User: The target is the medium/long-chain acyl-CoA thioesterase YigI, from bacteria.

Target sequence: MMVNEQFEMGRKALRAQAFSQLVGAELIAFDSGHVTLEIPIRDALLQQNGFVHGGVLSYAADNALTFVGGSVLGPNVLTSEYKINYLKPGIGDRLVAYGSVVYAGKRQAVCRCDVYVIAEDKADALCATAQGTIVTFESGGADTQAH

Starting binder: SLADLAPHLQHHIERFKERVRELEEIIAENGGEDNEEERKEIAFLRELIAKFERRKEKVERQMAAEAQQ

Folding the sequences together gives this model.
């Protein structure tokens, strides 16, 4: 897997997240202002009715928002807040979270994420959409928090 | 929305194509020797381009179908 420097840093950051490894998330594309995160759907991610668990949709959106905010603000970022709308049941083979930047300032970015479910023989379905605020944390002061 | 998705996919396609061109220039400057890592990256990027182009085409067909409803 070959990448530019930013993409490699993003893949390393994702690998360092134990929960992302548990979920099986993959960073497919990552550059300034755009991210694509994918999750193969497997039985462990399903809720009792066979749909992707809402928590997994929230994870996909939250992580995509944080990554795409970091792409324009730098690596020391946190999600301050976000809102998610669950639109359709997640039924299919893979989730794909598309993150993009709505606004970028020096210490904050407003980002959005659309989460699709895809399957080989079906139209892509928008199963969740989110918008949130990503903020930097103490980069020039005495305290610095790891992401 | 689907209307935002096609431009998002196109953005990544263009960035991947730019990177391929950069790597091809590096290989040309070196005379094509000892560039195994660059060639591996080009091959990987071309696979991503094809994947994103197919996904974009699917999205565009989907948008065209929805506009006719």
């Amino acid at each position: 897997m070959m990448v530019n420097e930013q993409f490699e840093m993003g893949r390393k950051a994702l690998r360092a997240q134990a929960f992302s490894q548990l979920v099986g998330a993959e960073l497919i594309a990552f550059d300034s202002g755009h991210v694509t995160l994918e999750i193969p759907i497997r039985d462990a991610l399903l809720q009792q009715n066979g749909f992707v668990h809402g928590g997994v949709l929230s994870y996909a959106a939250d992580n995509a928002l944080t990554f795409v905010g970091g792409s324009v603000l730098g690596p020391n970022v946190l999600t301050s807040e976000y809102k998610i709308n669950y639109l359709k049941p997640g039924i299919g083979d893979r989730l794909v979270a598309y993150g993009s930047v709505v606004y970028a300032g020096k210490r904050q970015a407003v980002c959005r994420c659309d989460v699709y479910v895809i399957a080989e023989d079906k139209a892509d379905a928008l199963c969740a959409t989110a918008q949130g605020t990503i903020v930097t944390f103490e980069s020039g002061g005495a305290d610095t928090q790891a992401h | 929305s689907l209307a935002d998705l096609a431009p998002h996919l196109q953005h990544h396609i263009e960035r991947f194509k730019e990177r391929v061109r950069e790597l091809e220039e590096i290989i040309a400057e070196n005379g094509g020797e000892d560039n195994e890592e660059e060639r591996k990256e080009i091959a990987f990027l071309r696979e991503l381009i094809a994947k994103f182009e197919r996904r974009k085409e699917k999205v565009e067909r989907q948008m065209a179908a929805e506009a006719q409803q």

None of these binders has been made or tested, so all structures and outcomes are computed predictions.

The starting binder has no reliable placement on the target, so its Leu9 has no contacts to name. Would you expect L9I to destabilise the complex?

Model: No, the complex is predicted to be stabilised. Ile9, in the first helix, only grazes target Tyr98, which hardly explains the gain. This variant becomes the working design.

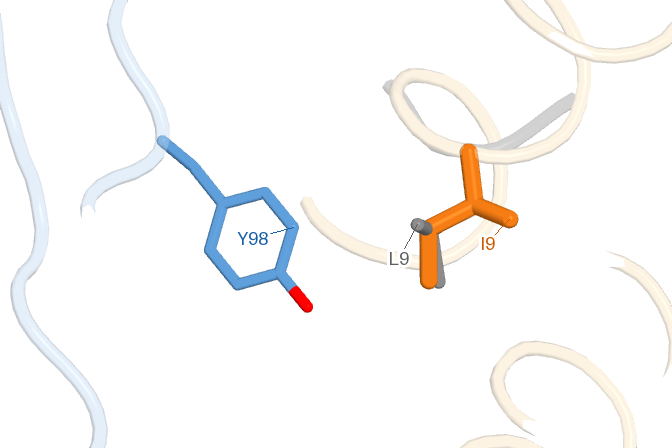
L9I beside target Tyr98, with the old side chain gray, the new one orange and target residues blue. The close-ups each come from a single predicted structure, whose polar contacts are dashed; the description keeps to bonds found in a majority of the models.

User: Binder His8 rests against target His34 and Tyr98 and hydrogen-bonds to Thr36 and the Val35 backbone. Binder Gln62, in the second helix, meets target Ala123 and bonds to the Asp124 backbone. How does H8N with Q62V compare in affinity?

Model: It is predicted to fall far short, with no dependable binding position. Asparagine lacks the ring and valine the amide, so either mutation could be responsible.

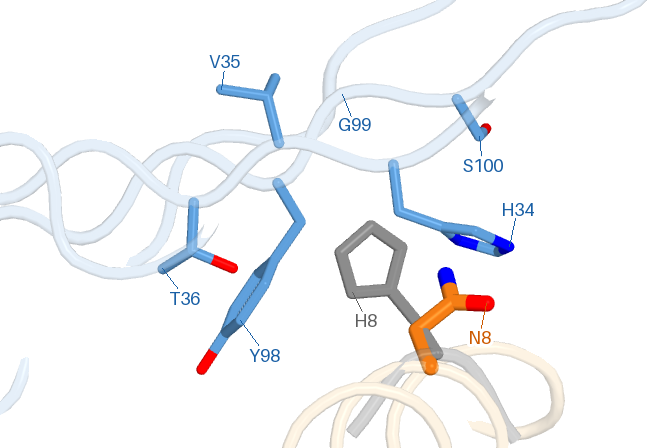
H8N with target His34, Val35, Thr36 and Tyr98.

User: Binder Arg55 forms a salt bridge with target Glu38, close to the like-charged Arg94. Would R55L outcompete the working design?

Model: No, it would plausibly lose by a wide margin, and its placement becomes uncertain. The salt bridge probably matters more than any repulsion from Arg94.

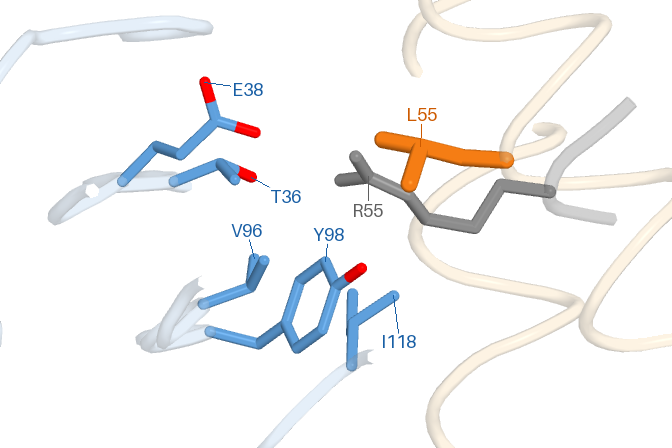
R55L with target Thr36, Glu38 and Val96.

User: Binder Arg15 just brushes target Asp31. How does R15N fare?

Model: It fares better in the predictions and is kept. Asn15 sits against Asp31 and hydrogen-bonds to it, so a short amide seems to fit better than a long cation. The gain comes despite binder Asp4 nearing target Asp114.

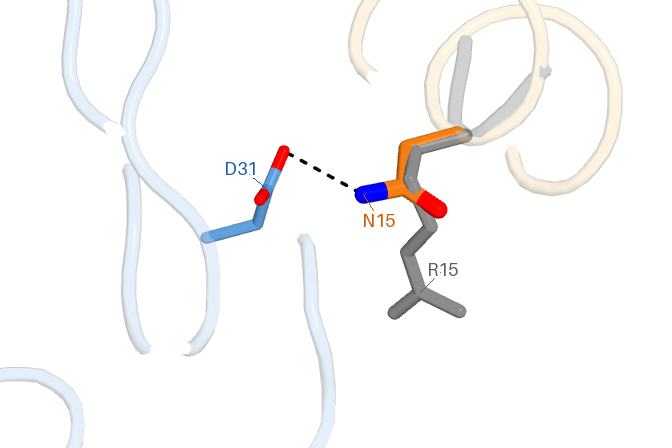
R15N beside target Asp31.

User: The backbone of binder Ser1 bonds to target Asp114, and binder Val59 grazes target Asp124. Does S1A with V59E make a weaker or stronger partner?

Model: Much weaker, the predictions suggest, with no settled arrangement. Alanine can still make a backbone bond, so I suspect repulsion between Glu59 and Asp124, though the mutations are not separated.

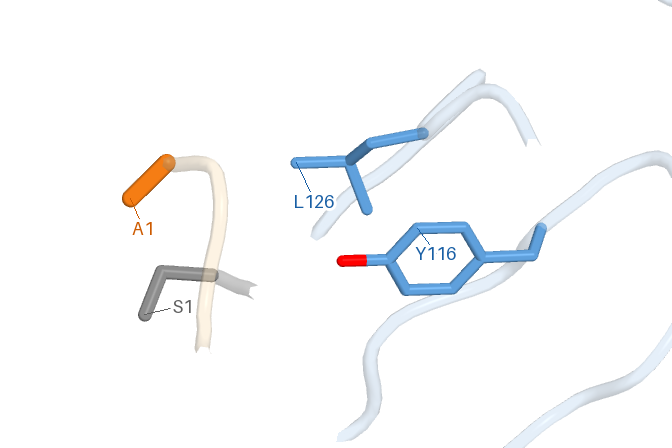
S1A, with the variant laid onto the earlier design's pose, near target Tyr116 and Leu126.

User: Binder His11 lies against target His34 and hydrogen-bonds to both it and Asp31. Does H11E favour or disfavour binding?

Model: It strongly disfavours predicted binding, leaving no reliable placement. Glutamate removes the ring and probably brings a negative charge too close to Asp31.

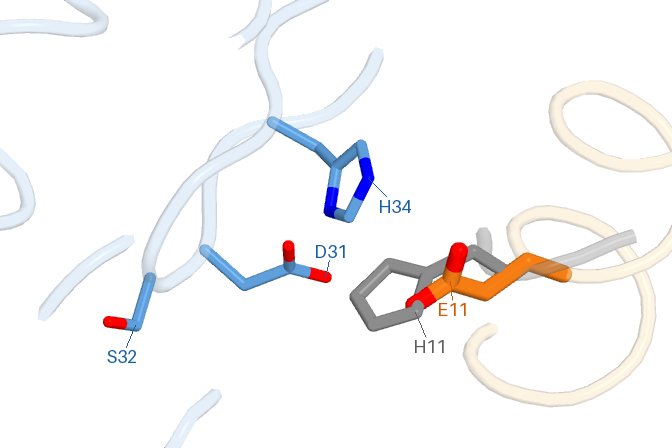
H11E with target Asp31, Ser32 and His34.

User: Binder Lys51 also forms a salt bridge with target Glu38, near Arg94. Would you expect K51N to destabilise the complex?

Model: Yes, it is likely much destabilised, and the modelled position is no longer trustworthy. Short, neutral asparagine cannot replace the salt bridge. Glu38 seems to need both Lys51 and Arg55 from the binder.

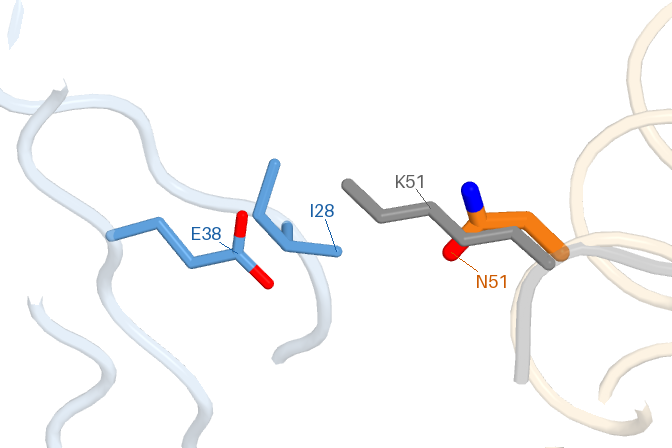
K51N with target Ile28 and Glu38.

User: Binder Phe52 presses against target Ile28, Ala29 and Thr36. How does F52L compare in affinity?

Model: It is predicted to outperform the working design and replaces it. Leu52 only skims Ile28, but binder Ile9 now nestles against target Tyr98 and binder Leu48 against target Phe7. The smaller side chain may let both helices settle. The Asp4 repulsion also goes, although Asn15 fits less snugly and binder Glu41 approaches target Glu8.

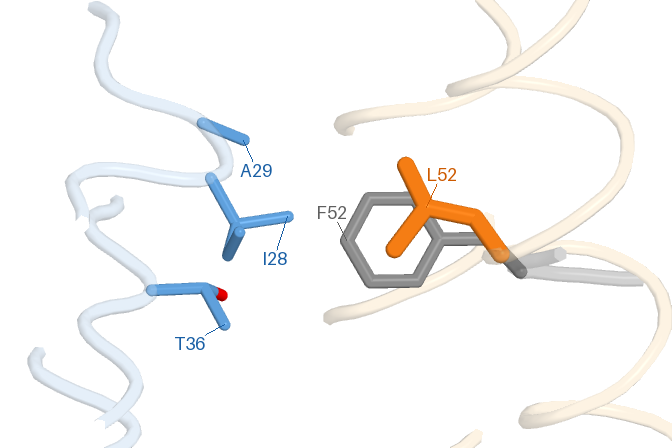
F52L with target Ile28, Ala29 and Thr36.

User: The backbone of binder Leu2 hydrogen-bonds to target Tyr116. Would L2I outcompete the working design?

Model: Plausibly not, as the predictions look evenly matched. Ile2 keeps only a glancing contact with Tyr116, while binder Lys51 meets target Ile28 and the Glu41 repulsion eases. These shifts may cancel, and Leu2 stays.

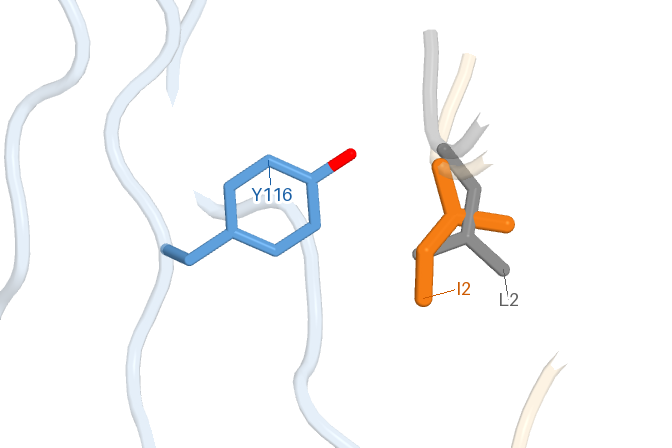
L2I beside target Tyr116.

User: Binder His12 lies against target Ala29, His34 and Val35 and hydrogen-bonds to Asp31 and Thr36. How does H12I fare?

Model: It fares far worse in the predictions, finding no clear position. Isoleucine offers bulk but no side-chain hydrogen bonds, which this partly polar site appears to require.

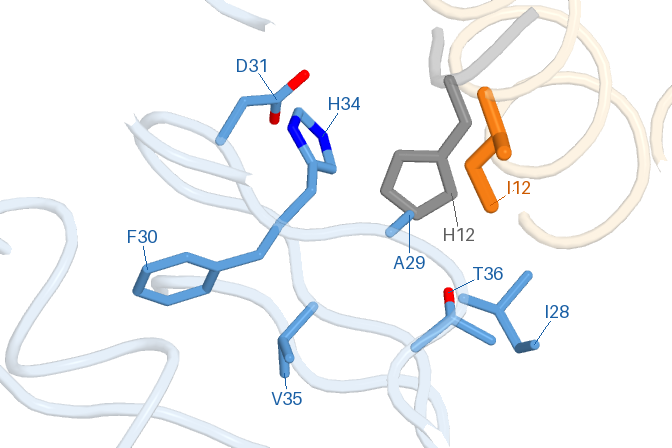
H12I with target Ala29, Asp31, His34, Val35 and Thr36.

User: Binder Asn15 touches target Val3 and bonds to Asp31, while binder Glu37 has no lasting target contact. Does N15D with E37K make a weaker or stronger partner?

Model: Far weaker, by prediction, and it cannot be placed reliably. Asp15 would replace a hydrogen-bond donor with a negative charge facing Asp31. That is the likelier cause, but E37K cannot be excluded.

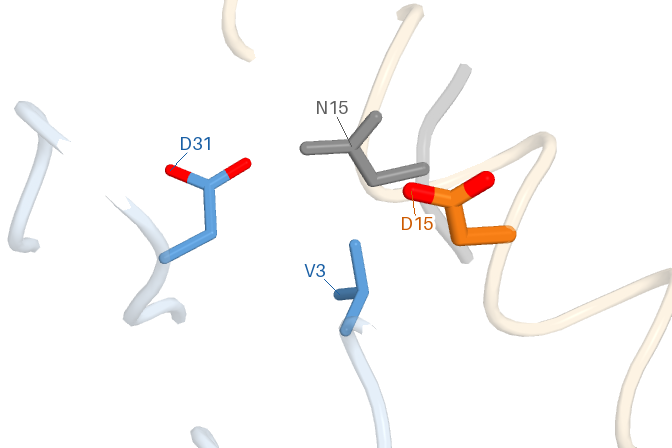
N15D with target Val3 and Asp31.

User: Binder Gln62 rests on target Ala123 and Asp124 and bonds to the latter's backbone. Does Q62D favour or disfavour binding?

Model: It heavily disfavours predicted binding, and the arrangement becomes uncertain. Aspartate is shorter and probably repels Asp124. Both replacements tried here remove the amide, which suggests this target loop suits glutamine.

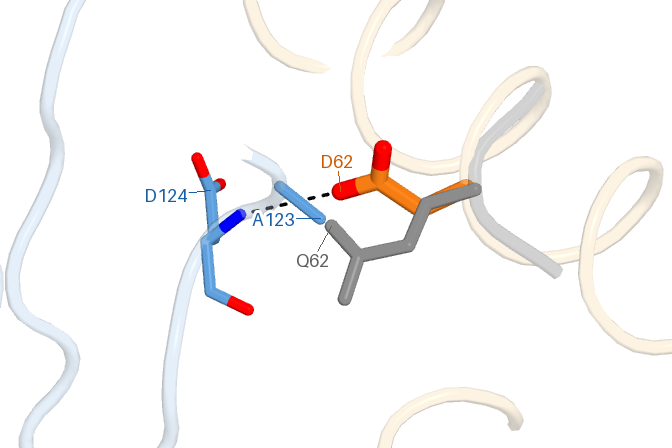
Q62D with target Ala123 and Asp124.

User: Binder Phe16 lies against target Phe7 and Ala29, and binder Arg19 against target Asn4. Would you expect F16H with R19K to destabilise the complex?

Model: No, it is likely stabilised, and both mutations carry forward. His16 keeps the ring contacts and adds a hydrogen bond to the target's Ile28 backbone, while Lys19 only brushes Asn4. Binder Leu45 gains target Phe7, Leu48 gains Ile28, and Asn15 leaves Val3 to sit against Asp31. The new bond may help, but neither mutation can take sole credit.

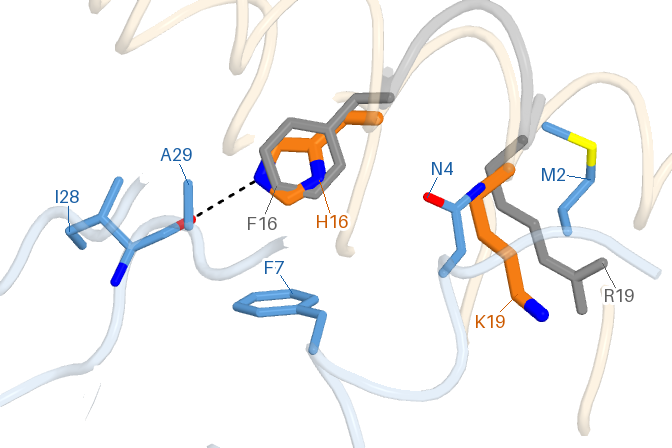
F16H and R19K with target Asn4, Phe7, Ile28 and Ala29.

User: Binder Glu22 lightly touches target Met2 and Asn4. How does E22M compare in affinity?

Model: It falls short in the predictions, so Glu22 stays. Met22 does settle against target Val3, and the contacts leave the loss unexplained.

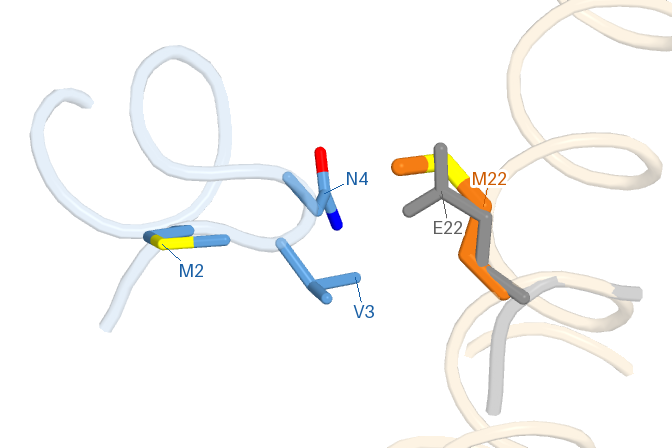
E22M with target Met2, Val3 and Asn4.

User: Binder His11 still engages target Asp31 and His34, and binder Leu52 rests on target Ile28. Would H11N with L52H outcompete the working design?

Model: No, it is predicted to lose badly, without a dependable placement. Asn11 lacks the ring, as Glu11 does, and His52 would put a polar group against a greasy side chain. Either could account for it.

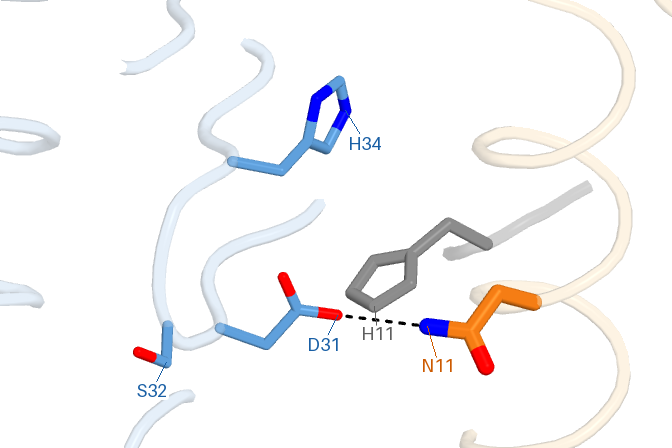
H11N with target Asp31, Ser32 and His34.

User: Binder Val59 makes only slight contact with target Asp124. How does V59Y fare?

Model: It fares far worse in the predictions. Tyr59 touches and hydrogen-bonds to target Tyr98 and Asp124, and binder Lys58 reaches target Ala123. However, binder His8 loses its bond to the target's Val35 backbone, and His12 loses Val35 and its bond to Thr36. The large ring probably displaces the first helix from more valuable contacts.

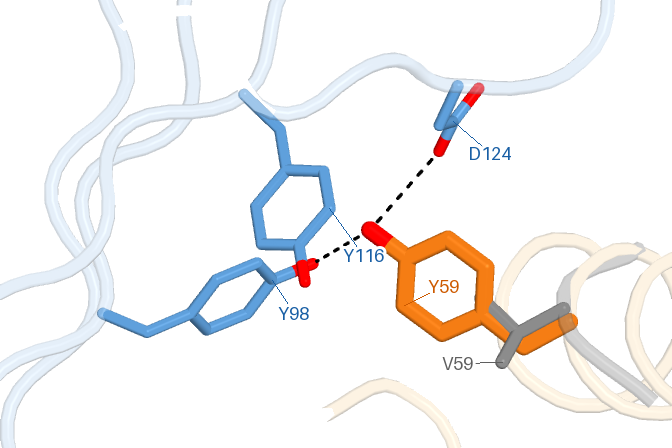
V59Y with target Tyr98, Tyr116 and Asp124.

User: Binder His16 touches target Phe7 and Ala29 and bonds to the Ile28 backbone. Is H16N a weaker or stronger partner?

Model: Much weaker, the modelling suggests, with no clear binding position. Asparagine can hydrogen-bond, but phenylalanine and histidine both support a complex here, so a ring seems to be the main need.

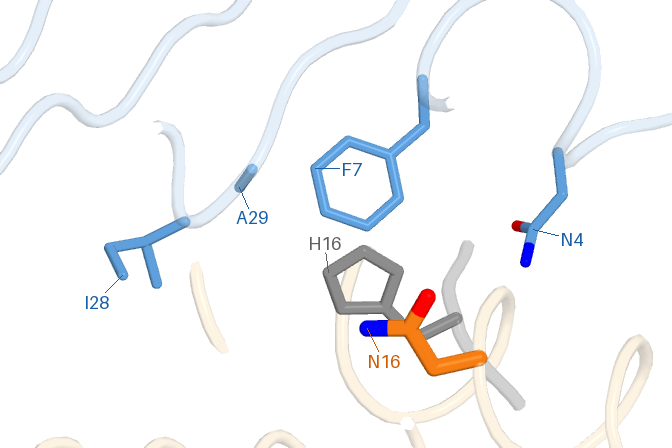
H16N with target Phe7, Ile28 and Ala29.

User: Binder Phe44 lies against target Phe7 and Arg11. Does F44V favour or disfavour binding?

Model: It is predicted to do neither, so Phe44 stays. Val44 only skims Arg11, while binder Lys51 gains target Ile28. This ring seems dispensable, perhaps because other binder residues also cover Phe7.

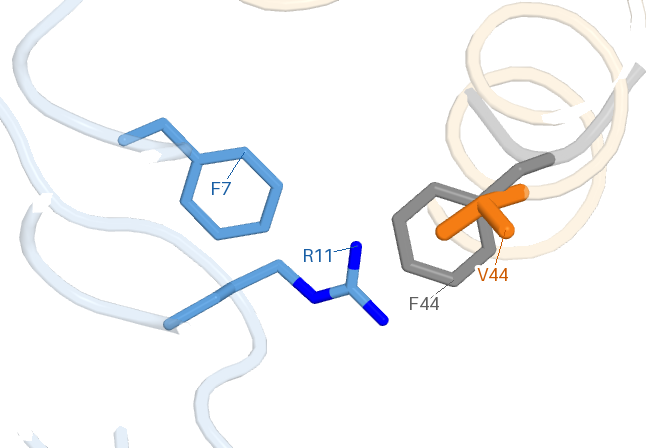
F44V with target Phe7 and Arg11.

User: Which design is best overall?

Model: The one carrying L9I, R15N, F52L, F16H and R19K. It is predicted to bind far better than the start, with a confidently modelled interface.

Final binder: SLADLAPHIQHHIENHKEKVRELEEIIAENGGEDNEEERKEIAFLRELIAKLERRKEKVERQMAAEAQQ

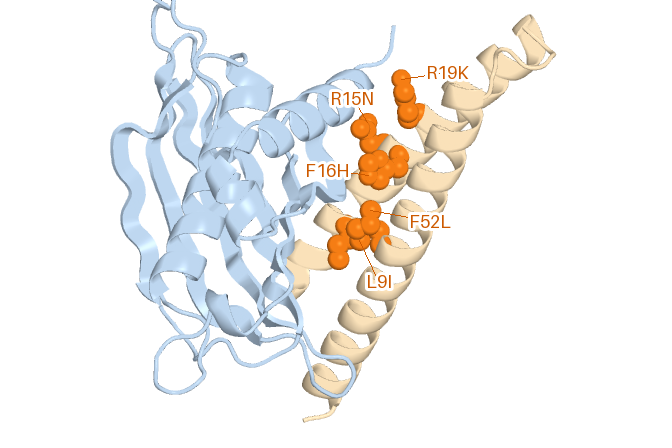
The whole final complex, with the target pale blue, the binder pale orange and side chains that differ from the start as orange spheres.

User: What does this target want from a binder?

Model: On the first helix, the predictions favour histidines at 8, 11 and 12, combining ring contacts with hydrogen bonds to the target strands from Asp31 to Thr36, although His8 is never changed alone. They favour a neutral amide at 15 for target Asp31, and a ring at 16 against Phe7 and Ala29. Binder Leu5 and Ile9 cover target Tyr98.

On the second helix, they favour positive charges at 51 and 55 for target Glu38, leucine over phenylalanine at 52, and glutamine at 62 for the loop around Asp124, which binder Lys58 also grips. Binder Leu45 and Leu48 supply a greasy surface for target Phe7, while positions 2 and 44 tolerate the swaps tried.

The predictions argue against acids facing target Asp31 or Asp124, against removing the interface histidine rings, and against bulk at binder position 59, where new contacts appear to come at the expense of better ones.